Side-chain swaps in a nanobody against the bacterial UPF0311 protein ABS87_12195

Target sequence: MRELRWRPLMTFFLDITPPYNLGKTPTADRRIAALPGGYFEGERLRGTILPSGSDWQVVRSDGAWVIDVRTLLETDDGALIGMRYQGLRHGDPEVLAAIAGGAAVSPLAYYMRITTSFETASEKYGWLNRVIGVAHGHRLQNGAIYNVFEIA

Starting nanobody sequence: QVQLQESGGGLVQAGGSLRLSCAASGQTLYILVMGWFRQAPGKEREFVALIYMALGITYYADSVQGRFTISRDNAETTVYLQMNSLKPEDTAVYYCAAEQVPPANVLELDVYWGQGTQVTVSS

Modelled complex:
């Protein structure tokens, strides 16, 4: 069996507004949040997150929250990188309710994981077009922070 | 492996201040977040404060927000907890914790704990 290999890619913080509640649509129990900004830093890239995206969340019937984000990174040297990530947040119902109510909750009390992908026309950052990432996420009062690892 | 060493605990009167330190040693590469938890007698261990090492972003429990400040040194191997306006309910053993990416070839986070330092706030 071949081993799964990884290396650190970046840490990012994403500002996330309180979501608009669309309710139970024919597709999903839907929430949509704006993403007004953020920052990222890693060994090979750093910069800001532009206010260009949204989080298309689903509250599943088993209580899990589906995360589905598209947003835009701008590196400190001016390159633009599209980033999409998807994942899950779940845990005990009282923990999830506390997070939703804005209480400070230990990141050890719940599960939050995403996968990431990128696209860019930048020559310098073009290697990101061939990267799949995975991340551990933590929900904060006004957003989320993720530690992203590249699958090698 | 990471080893965590706390210091700075002690006895203080209500309204006073203390500064805790936690030094990480050993294999300190890829420590993602460090912080403090506390446990009072007969209670579960509770979150106090965290700092995400790469971006320096801090996060606080509601009960200490505005009174406690977490910070880190430039080498990102030591964190500090400045505790101001202490109350008797802050009395607890304070534990340093660190979340680290394990050695290569394993995608699993490990949490390491210090041995704890006693903080006692008298009325």
């Amino acid at each position: 069996m071949r081993e799964l290999r990884w290396r650190p890619l970046m840490t990012f913080f994403l500002d996330i507004t309180p979501p608009y509640n669309l309710g139970k649509t024919p597709t999903a129990d839907r929430r949509i949040a704006a993403l007004p900004g953020g920052y990222f830093e890693g060994e090979r890239l750093r910069g800001t997150i532009l206010p260009s995206g949204s989080d298309w969340q689903v509250v599943r019937s088993d209580g899990a929250w589906v995360i589905d984000v598209r947003t835009l990174l701008e590196t400190d040297d001016g390159a633009l990188i599209g980033m999409r990530y998807q994942g899950l947040r779940h845990g005990d119902p009282e923990v999830l309710a506390a997070i939703a109510g804005g209480a400070a909750v230990s990141p050890l009390a719940y599960y939050m994981r995403i996968t990431t992908s990128f696209e860019t026309a930048s020559e310098k950052y073009g290697w990101l077009n061939r990267v799949i990432g995975v991340a551990h996420g933590h929900r904060l009062q006004n957003g989320a922070i993720y530690n992203v690892f590249e699958i090698a | 492996q990471v080893q965590l060493q706390e210091s700075g605990g002690g006895l203080v009167q209500a309204g006073g201040s203390l500064r805790l330190s936690c030094a990480a040693s050993g294999q300190t590469l890829y420590i993602l977040v460090m912080g403090w938890f506390r446990q009072a007698p007969g209670k579960e261990r509770e979150f106090v404060a965290l700092i995400y090492m790469a971006l320096g972003i801090t996060y606080y429990a509601d009960s200490v927000q505005g009174r406690f400040t977490i910070s880190r040194d430039n080498a990102e191997t030591t964190v500090y907890l400045q505790m101001n306006s202490l109350k008797p309910e802050d009395t607890a053993v304070y534990y340093c914790a660190a979340e680290q990416v394990p050695p290569a070839n394993v995608l699993e986070l490990d949490v390491y704990w210090g041995q704890g330092t006693q903080v006692t706030v008298s009325s």

The site on ABS87_12195 is a face of beta strands beside a loop and helix. The nanobody's CDR2 loop covers target Thr11, Phe13, His138, Leu140 and Ile145, while CDR1 and CDR3 reach target Trp6, Pro8 and Phe149. Its framework rests against target Ser106 and Leu108. Numbering is sequential along each chain, not by an antibody scheme. Every structure and binding effect here is computed, not measured.

The first design swaps nanobody Tyr59 to Ser in CDR2. The tyrosine lies against target Ala104 and Leu140 and hydrogen-bonds to the backbone of target Val105. The predicted effect is negative. Serine only grazes the first two and loses the bond, probably because it is too short.

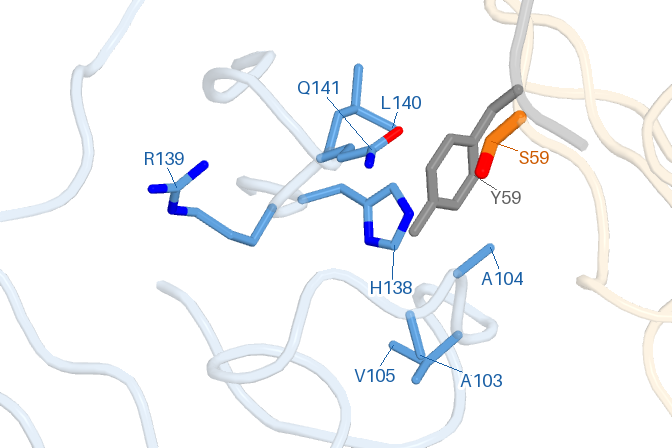
Nanobody Tyr59 to Ser, with the old side chain gray, the new one orange, and target residues including Ala104, Val105 and Leu140 blue. Each close-up shows one of several predicted models, with close polar atoms joined by dashes; the description keeps to bonds found in a majority of the models.

Again from the start, a design swaps nanobody Tyr52 to Arg, Tyr59 to His and Leu107 to Met. Tyr52, in CDR2, hydrogen-bonds to target His138 and touches its neighbors Leu140 and Ile145; Leu107, in CDR3, meets target Trp6, Val134 and Phe149. This design is predicted to bind much worse. No reliable pose emerges, so blaming the loss of both tyrosines is only a guess.

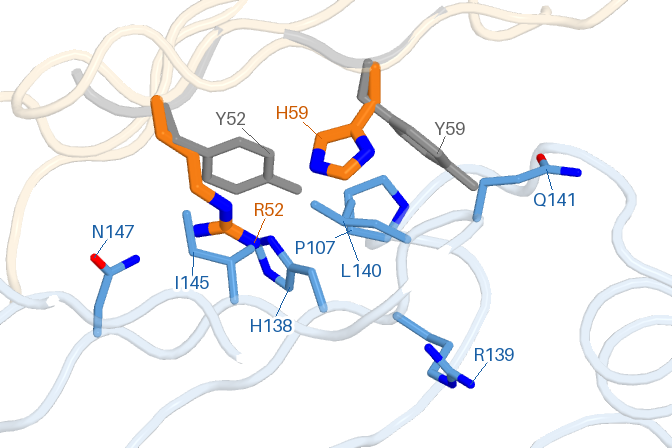
Tyr59 to His and Tyr52 to Arg, overlaid on the earlier pose near target His138, Leu140 and Ile145.

Next, nanobody Tyr52 to Asp alone replaces the ring beside target His138. It is predicted to bind worse than the start. Aspartate keeps only the contact with target Ile145, and nanobody Tyr59 loses its hydrogen bond too. A short, charged side chain seems a poor cover for this largely nonpolar patch.

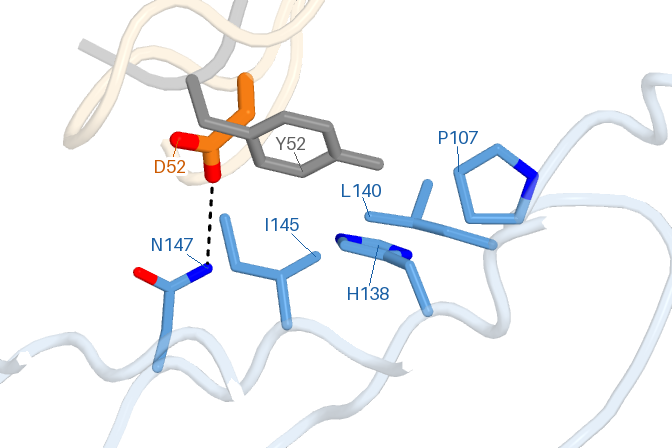
Tyr52 to Asp near target His138, Leu140 and Ile145.

Nanobody Pro103 to Glu changes a CDR3 residue that just brushes target Trp6. The predicted effect is about neutral, and the start remains the best design so far. Glutamate makes equally little contact, suggesting that this position contributes little.

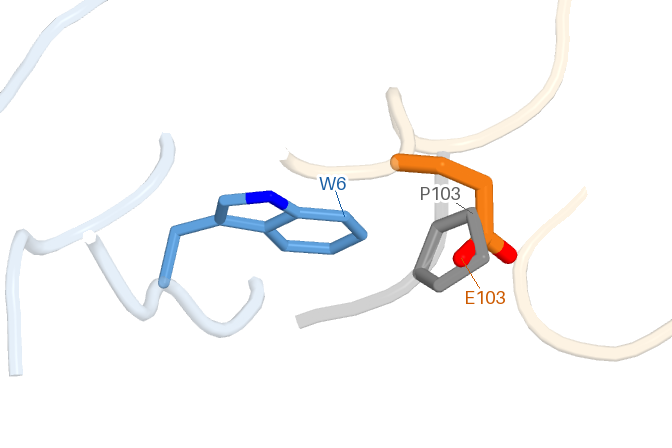
Pro103 to Glu near target Trp6, with the old nanobody overlaid on the new pose.

Another design pairs nanobody Tyr30 to Phe in CDR1 with Pro102 to Asn in CDR3. Tyr30 rests on target Pro8, and Pro102 skims target Trp6. The predicted effect is strongly positive, and both swaps are kept. Phe30 touches both target residues, while Asn102 stays marginal. Nanobody Val106 now meets target Trp6 and Phe149 and forms a backbone hydrogen bond to target His136, although nanobody Asn105 and Leu107 lose contacts. A less polar ring and a resettled CDR3 could each help, but their effects cannot be separated.

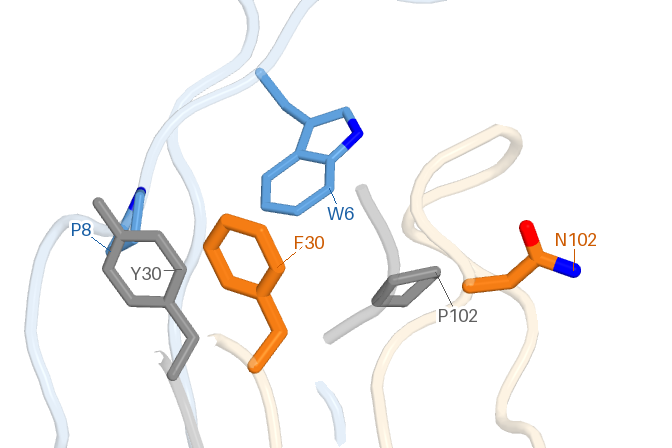
Tyr30 to Phe and Pro102 to Asn beside target Trp6 and Pro8.

On that background, nanobody Ala54 to Gly removes a CDR2 methyl group from beside target Thr11. The design is predicted to bind better and becomes the best design so far. Glycine hardly reaches the threonine, so contacts do not explain the gain. Its backbone freedom may suit the loop.

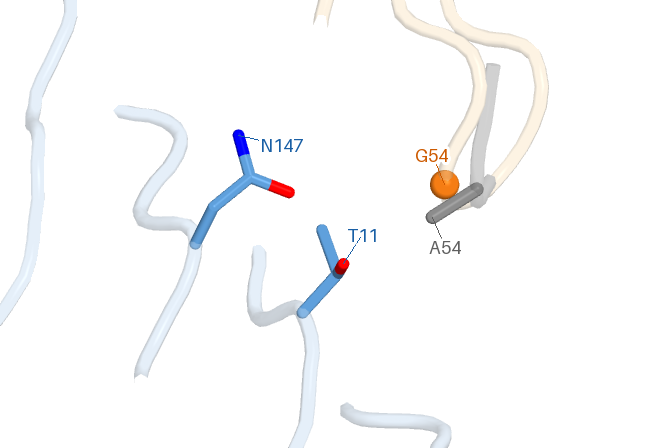
Ala54 to Gly near target Thr11 and Asn147.

Nanobody Phe30 to Ile, Tyr59 to Leu and Leu107 to Tyr come together. Phe30 covers target Trp6 and Pro8, Tyr59 bonds to target Val105, and Leu107 touches target Val134. The predicted effect is negative. Ile30 trades target Pro8 for Phe149, Leu59 retains only target Ala104, and Tyr107 leaves target Val134. Nanobody Tyr52 also loses its hydrogen bond. Leucine's lack of a ring and hydroxyl at 59 may be part of the cost.

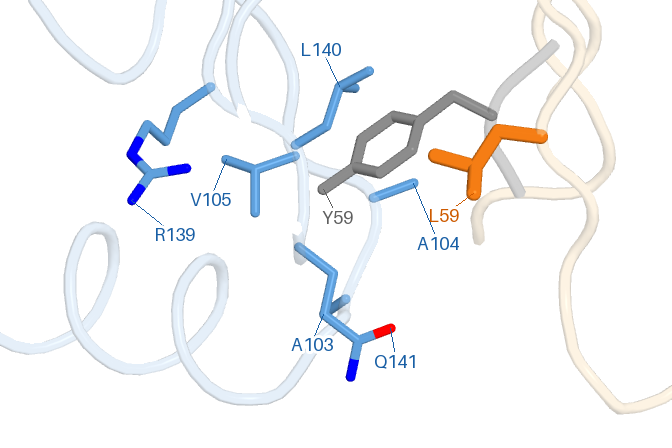
Tyr59 to Leu near target Ala104, Val105 and Leu140.

The next swaps are nanobody Val33 to Gly, Gly54 to Arg and Leu107 to Met. Val33, in CDR1, has no stable contact, Gly54 grazes target Thr11, and Leu107 sits against target Val134. Predicted binding is essentially unchanged, so none is kept. Arg54 reaches target Thr11 and Glu41, bonding to the latter's backbone, and Met107 adds packing against target Arg113. Nanobody Leu55, however, loses target Phe13. Gains and losses may cancel.

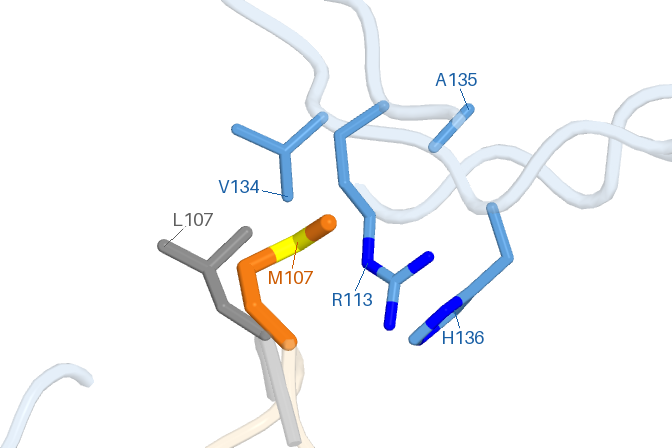
Leu107 to Met near target Arg113 and Val134.

A further design swaps nanobody Phe30 to Leu, Asn102 to Lys and Val106 to Ile. All three lie near target Trp6, though Asn102 scarcely touches it. It is predicted to bind worse than the best design so far. Ile106 adds target Val134, but Leu30 loses target Pro8, Lys102 has no lasting contact, and nanobody Val101 leaves target Trp6. Looser packing around the target's Trp6 and Pro8 is a plausible cause.

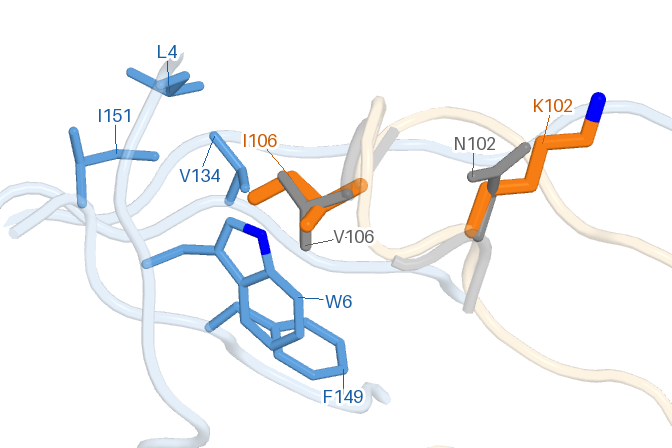
Val106 to Ile and Asn102 to Lys near target Trp6, Val134 and Phe149.

Nanobody Tyr52 to His, Leu55 to Tyr and Val106 to Ala alter separate patches. Tyr52 bonds to target His138, Leu55 lies across target Thr11, Phe12, Phe13 and Tyr39, and Val106 meets target Trp6 and Phe149. The predicted effect is strongly negative. The complex is too uncertain to read contacts from; resizing several packed side chains at once may spoil the fit.

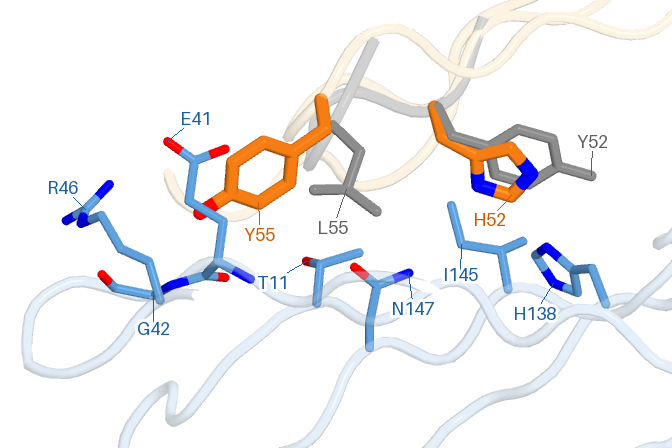
Leu55 to Tyr and Tyr52 to His, overlaid on the earlier pose near target Thr11, Glu41 and His138.

Another combination is nanobody Phe30 to Tyr, Leu32 to Phe and Leu50 to Met. Phe30 touches target Trp6 and Pro8, Leu32 in CDR1 touches target His136 and Asn147, and Leu50 in CDR2 touches target Pro107. This design is predicted to bind worse. Each new side chain reaches more of the target, yet nanobody Tyr52 loses its bond to target His138 and nanobody Val101 loses target Trp6. The added bulk may displace useful neighbors.

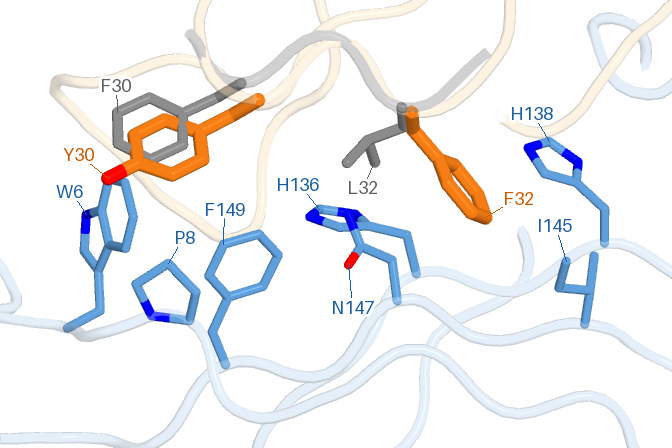
Leu32 to Phe and Phe30 to Tyr near target Trp6, Pro8, His136 and Asn147.

Still building on Phe30, Gly54 and Asn102, a design swaps nanobody Val33 to Phe, Ala104 to Asp and Val106 to Pro. The first two lack steady contacts, while Val106 lies against target Trp6 and Phe149. The predicted effect is positive, and all three are carried forward. Phe33 reaches Pro107 and Leu108 on the target helix. Pro106 exchanges target Phe149 for Leu4 and keeps the backbone bond to target His136, while Asp104 stays free. Framework Asp62 gains a hydrogen bond to the backbone of the target's Ala104. The ring may fill a nonpolar gap and proline may stiffen CDR3, but neither is tested alone.

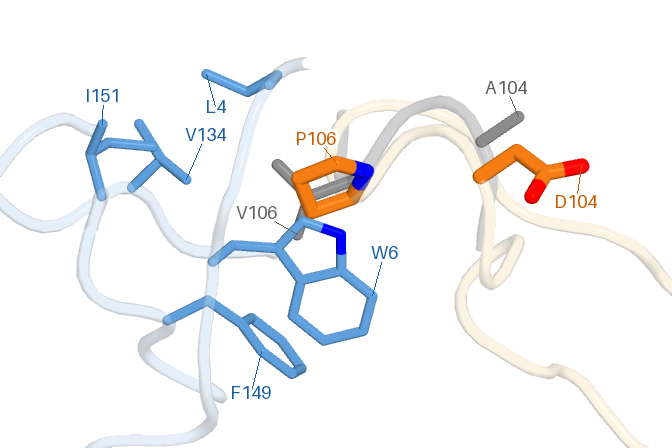
Val106 to Pro and Ala104 to Asp, with target Leu4, Trp6 and Phe149.

From there come nanobody Leu50 to Phe, Gly54 to Ala and Tyr59 to Trp. Leu50 meets target Pro107, Gly54 skims target Thr11 and Glu41, and Tyr59 spans target Ala104, Val105, His138 and Leu140. The design is predicted to bind much worse. Phe50 keeps target Pro107 and Ala54 rests on target Thr11. Trp59 touches target Pro107 and Leu140 without tyrosine's hydrogen bond, and nanobody Asp62 loses its bond as well. A weakened hold on the target loop probably contributes.

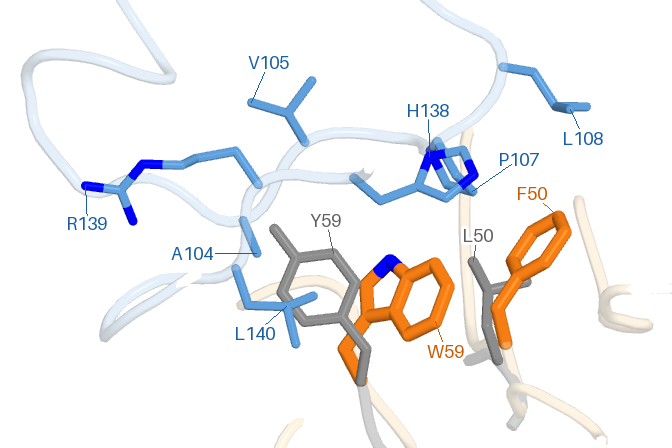
Tyr59 to Trp and Leu50 to Phe near target Val105, Pro107 and Leu140.

Nanobody Glu99 to Asp shortens a CDR3 side chain at the fringe of target Leu108. The predicted effect is about neutral, and the swap is not kept. Aspartate is just as peripheral and carries the same charge, which may explain the indifference.

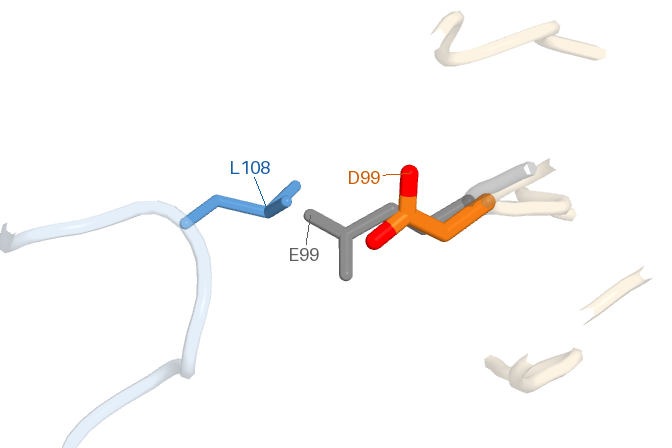
Glu99 to Asp near target Leu108.

Nanobody Tyr52 to Asn puts a small, neutral amide where the ring covers target His138, Leu140 and Ile145. Against the best design so far, the predicted effect is strongly negative. Asn52 keeps target Ile145 and bonds to target Asn147 but loses the other two. Since aspartate also fares poorly here, the missing ring and hydroxyl seem a likelier cause than charge alone.

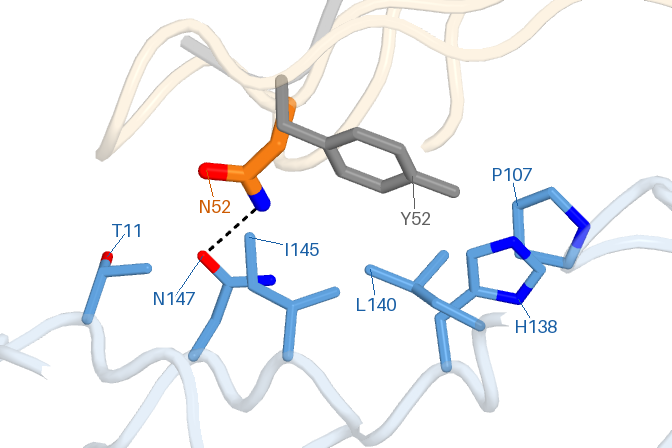
Tyr52 to Asn near target His138, Leu140, Ile145 and Asn147.

The best design overall carries Tyr30 to Phe, Val33 to Phe, Ala54 to Gly, Pro102 to Asn, Ala104 to Asp and Val106 to Pro. It is predicted to bind much better than the start, with a confidently modelled interface.

Its sequence: QVQLQESGGGLVQAGGSLRLSCAASGQTLFILFMGWFRQAPGKEREFVALIYMGLGITYYADSVQGRFTISRDNAETTVYLQMNSLKPEDTAVYYCAAEQVNPDNPLELDVYWGQGTQVTVSS

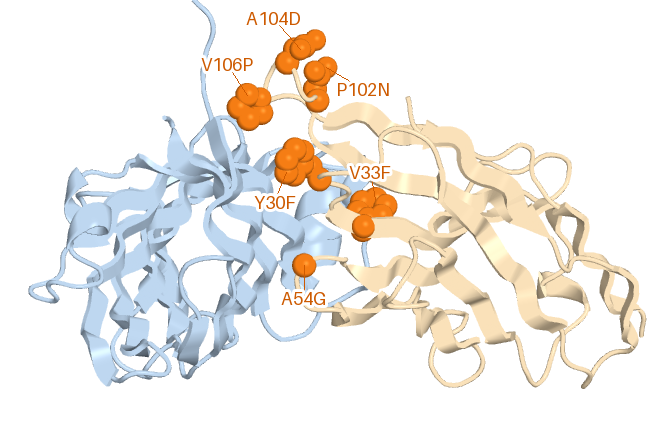
The whole final complex, with the target pale blue, the nanobody pale orange, and side chains that differ from the start as orange spheres.

Against this target, the predictions favor tyrosines at nanobody positions 52 and 59. Their rings cover the area around target Leu140 while they hydrogen-bond to target His138 and the backbone of target Val105. Every design replacing either is predicted to bind worse.

Around them, the predictions favor glycine at nanobody position 54 and nonpolar cover elsewhere: Phe30 on target Trp6 and Pro8, Phe33 on target Pro107 and Leu108, and Pro106 on target Leu4 and Trp6. Support for these three comes only from combined swaps. The acidic swaps at peripheral nanobody positions 99 and 103 offer little. Avoid adding bulk that gains contacts at the expense of existing hydrogen bonds, since touching more of this target does not by itself improve predicted binding.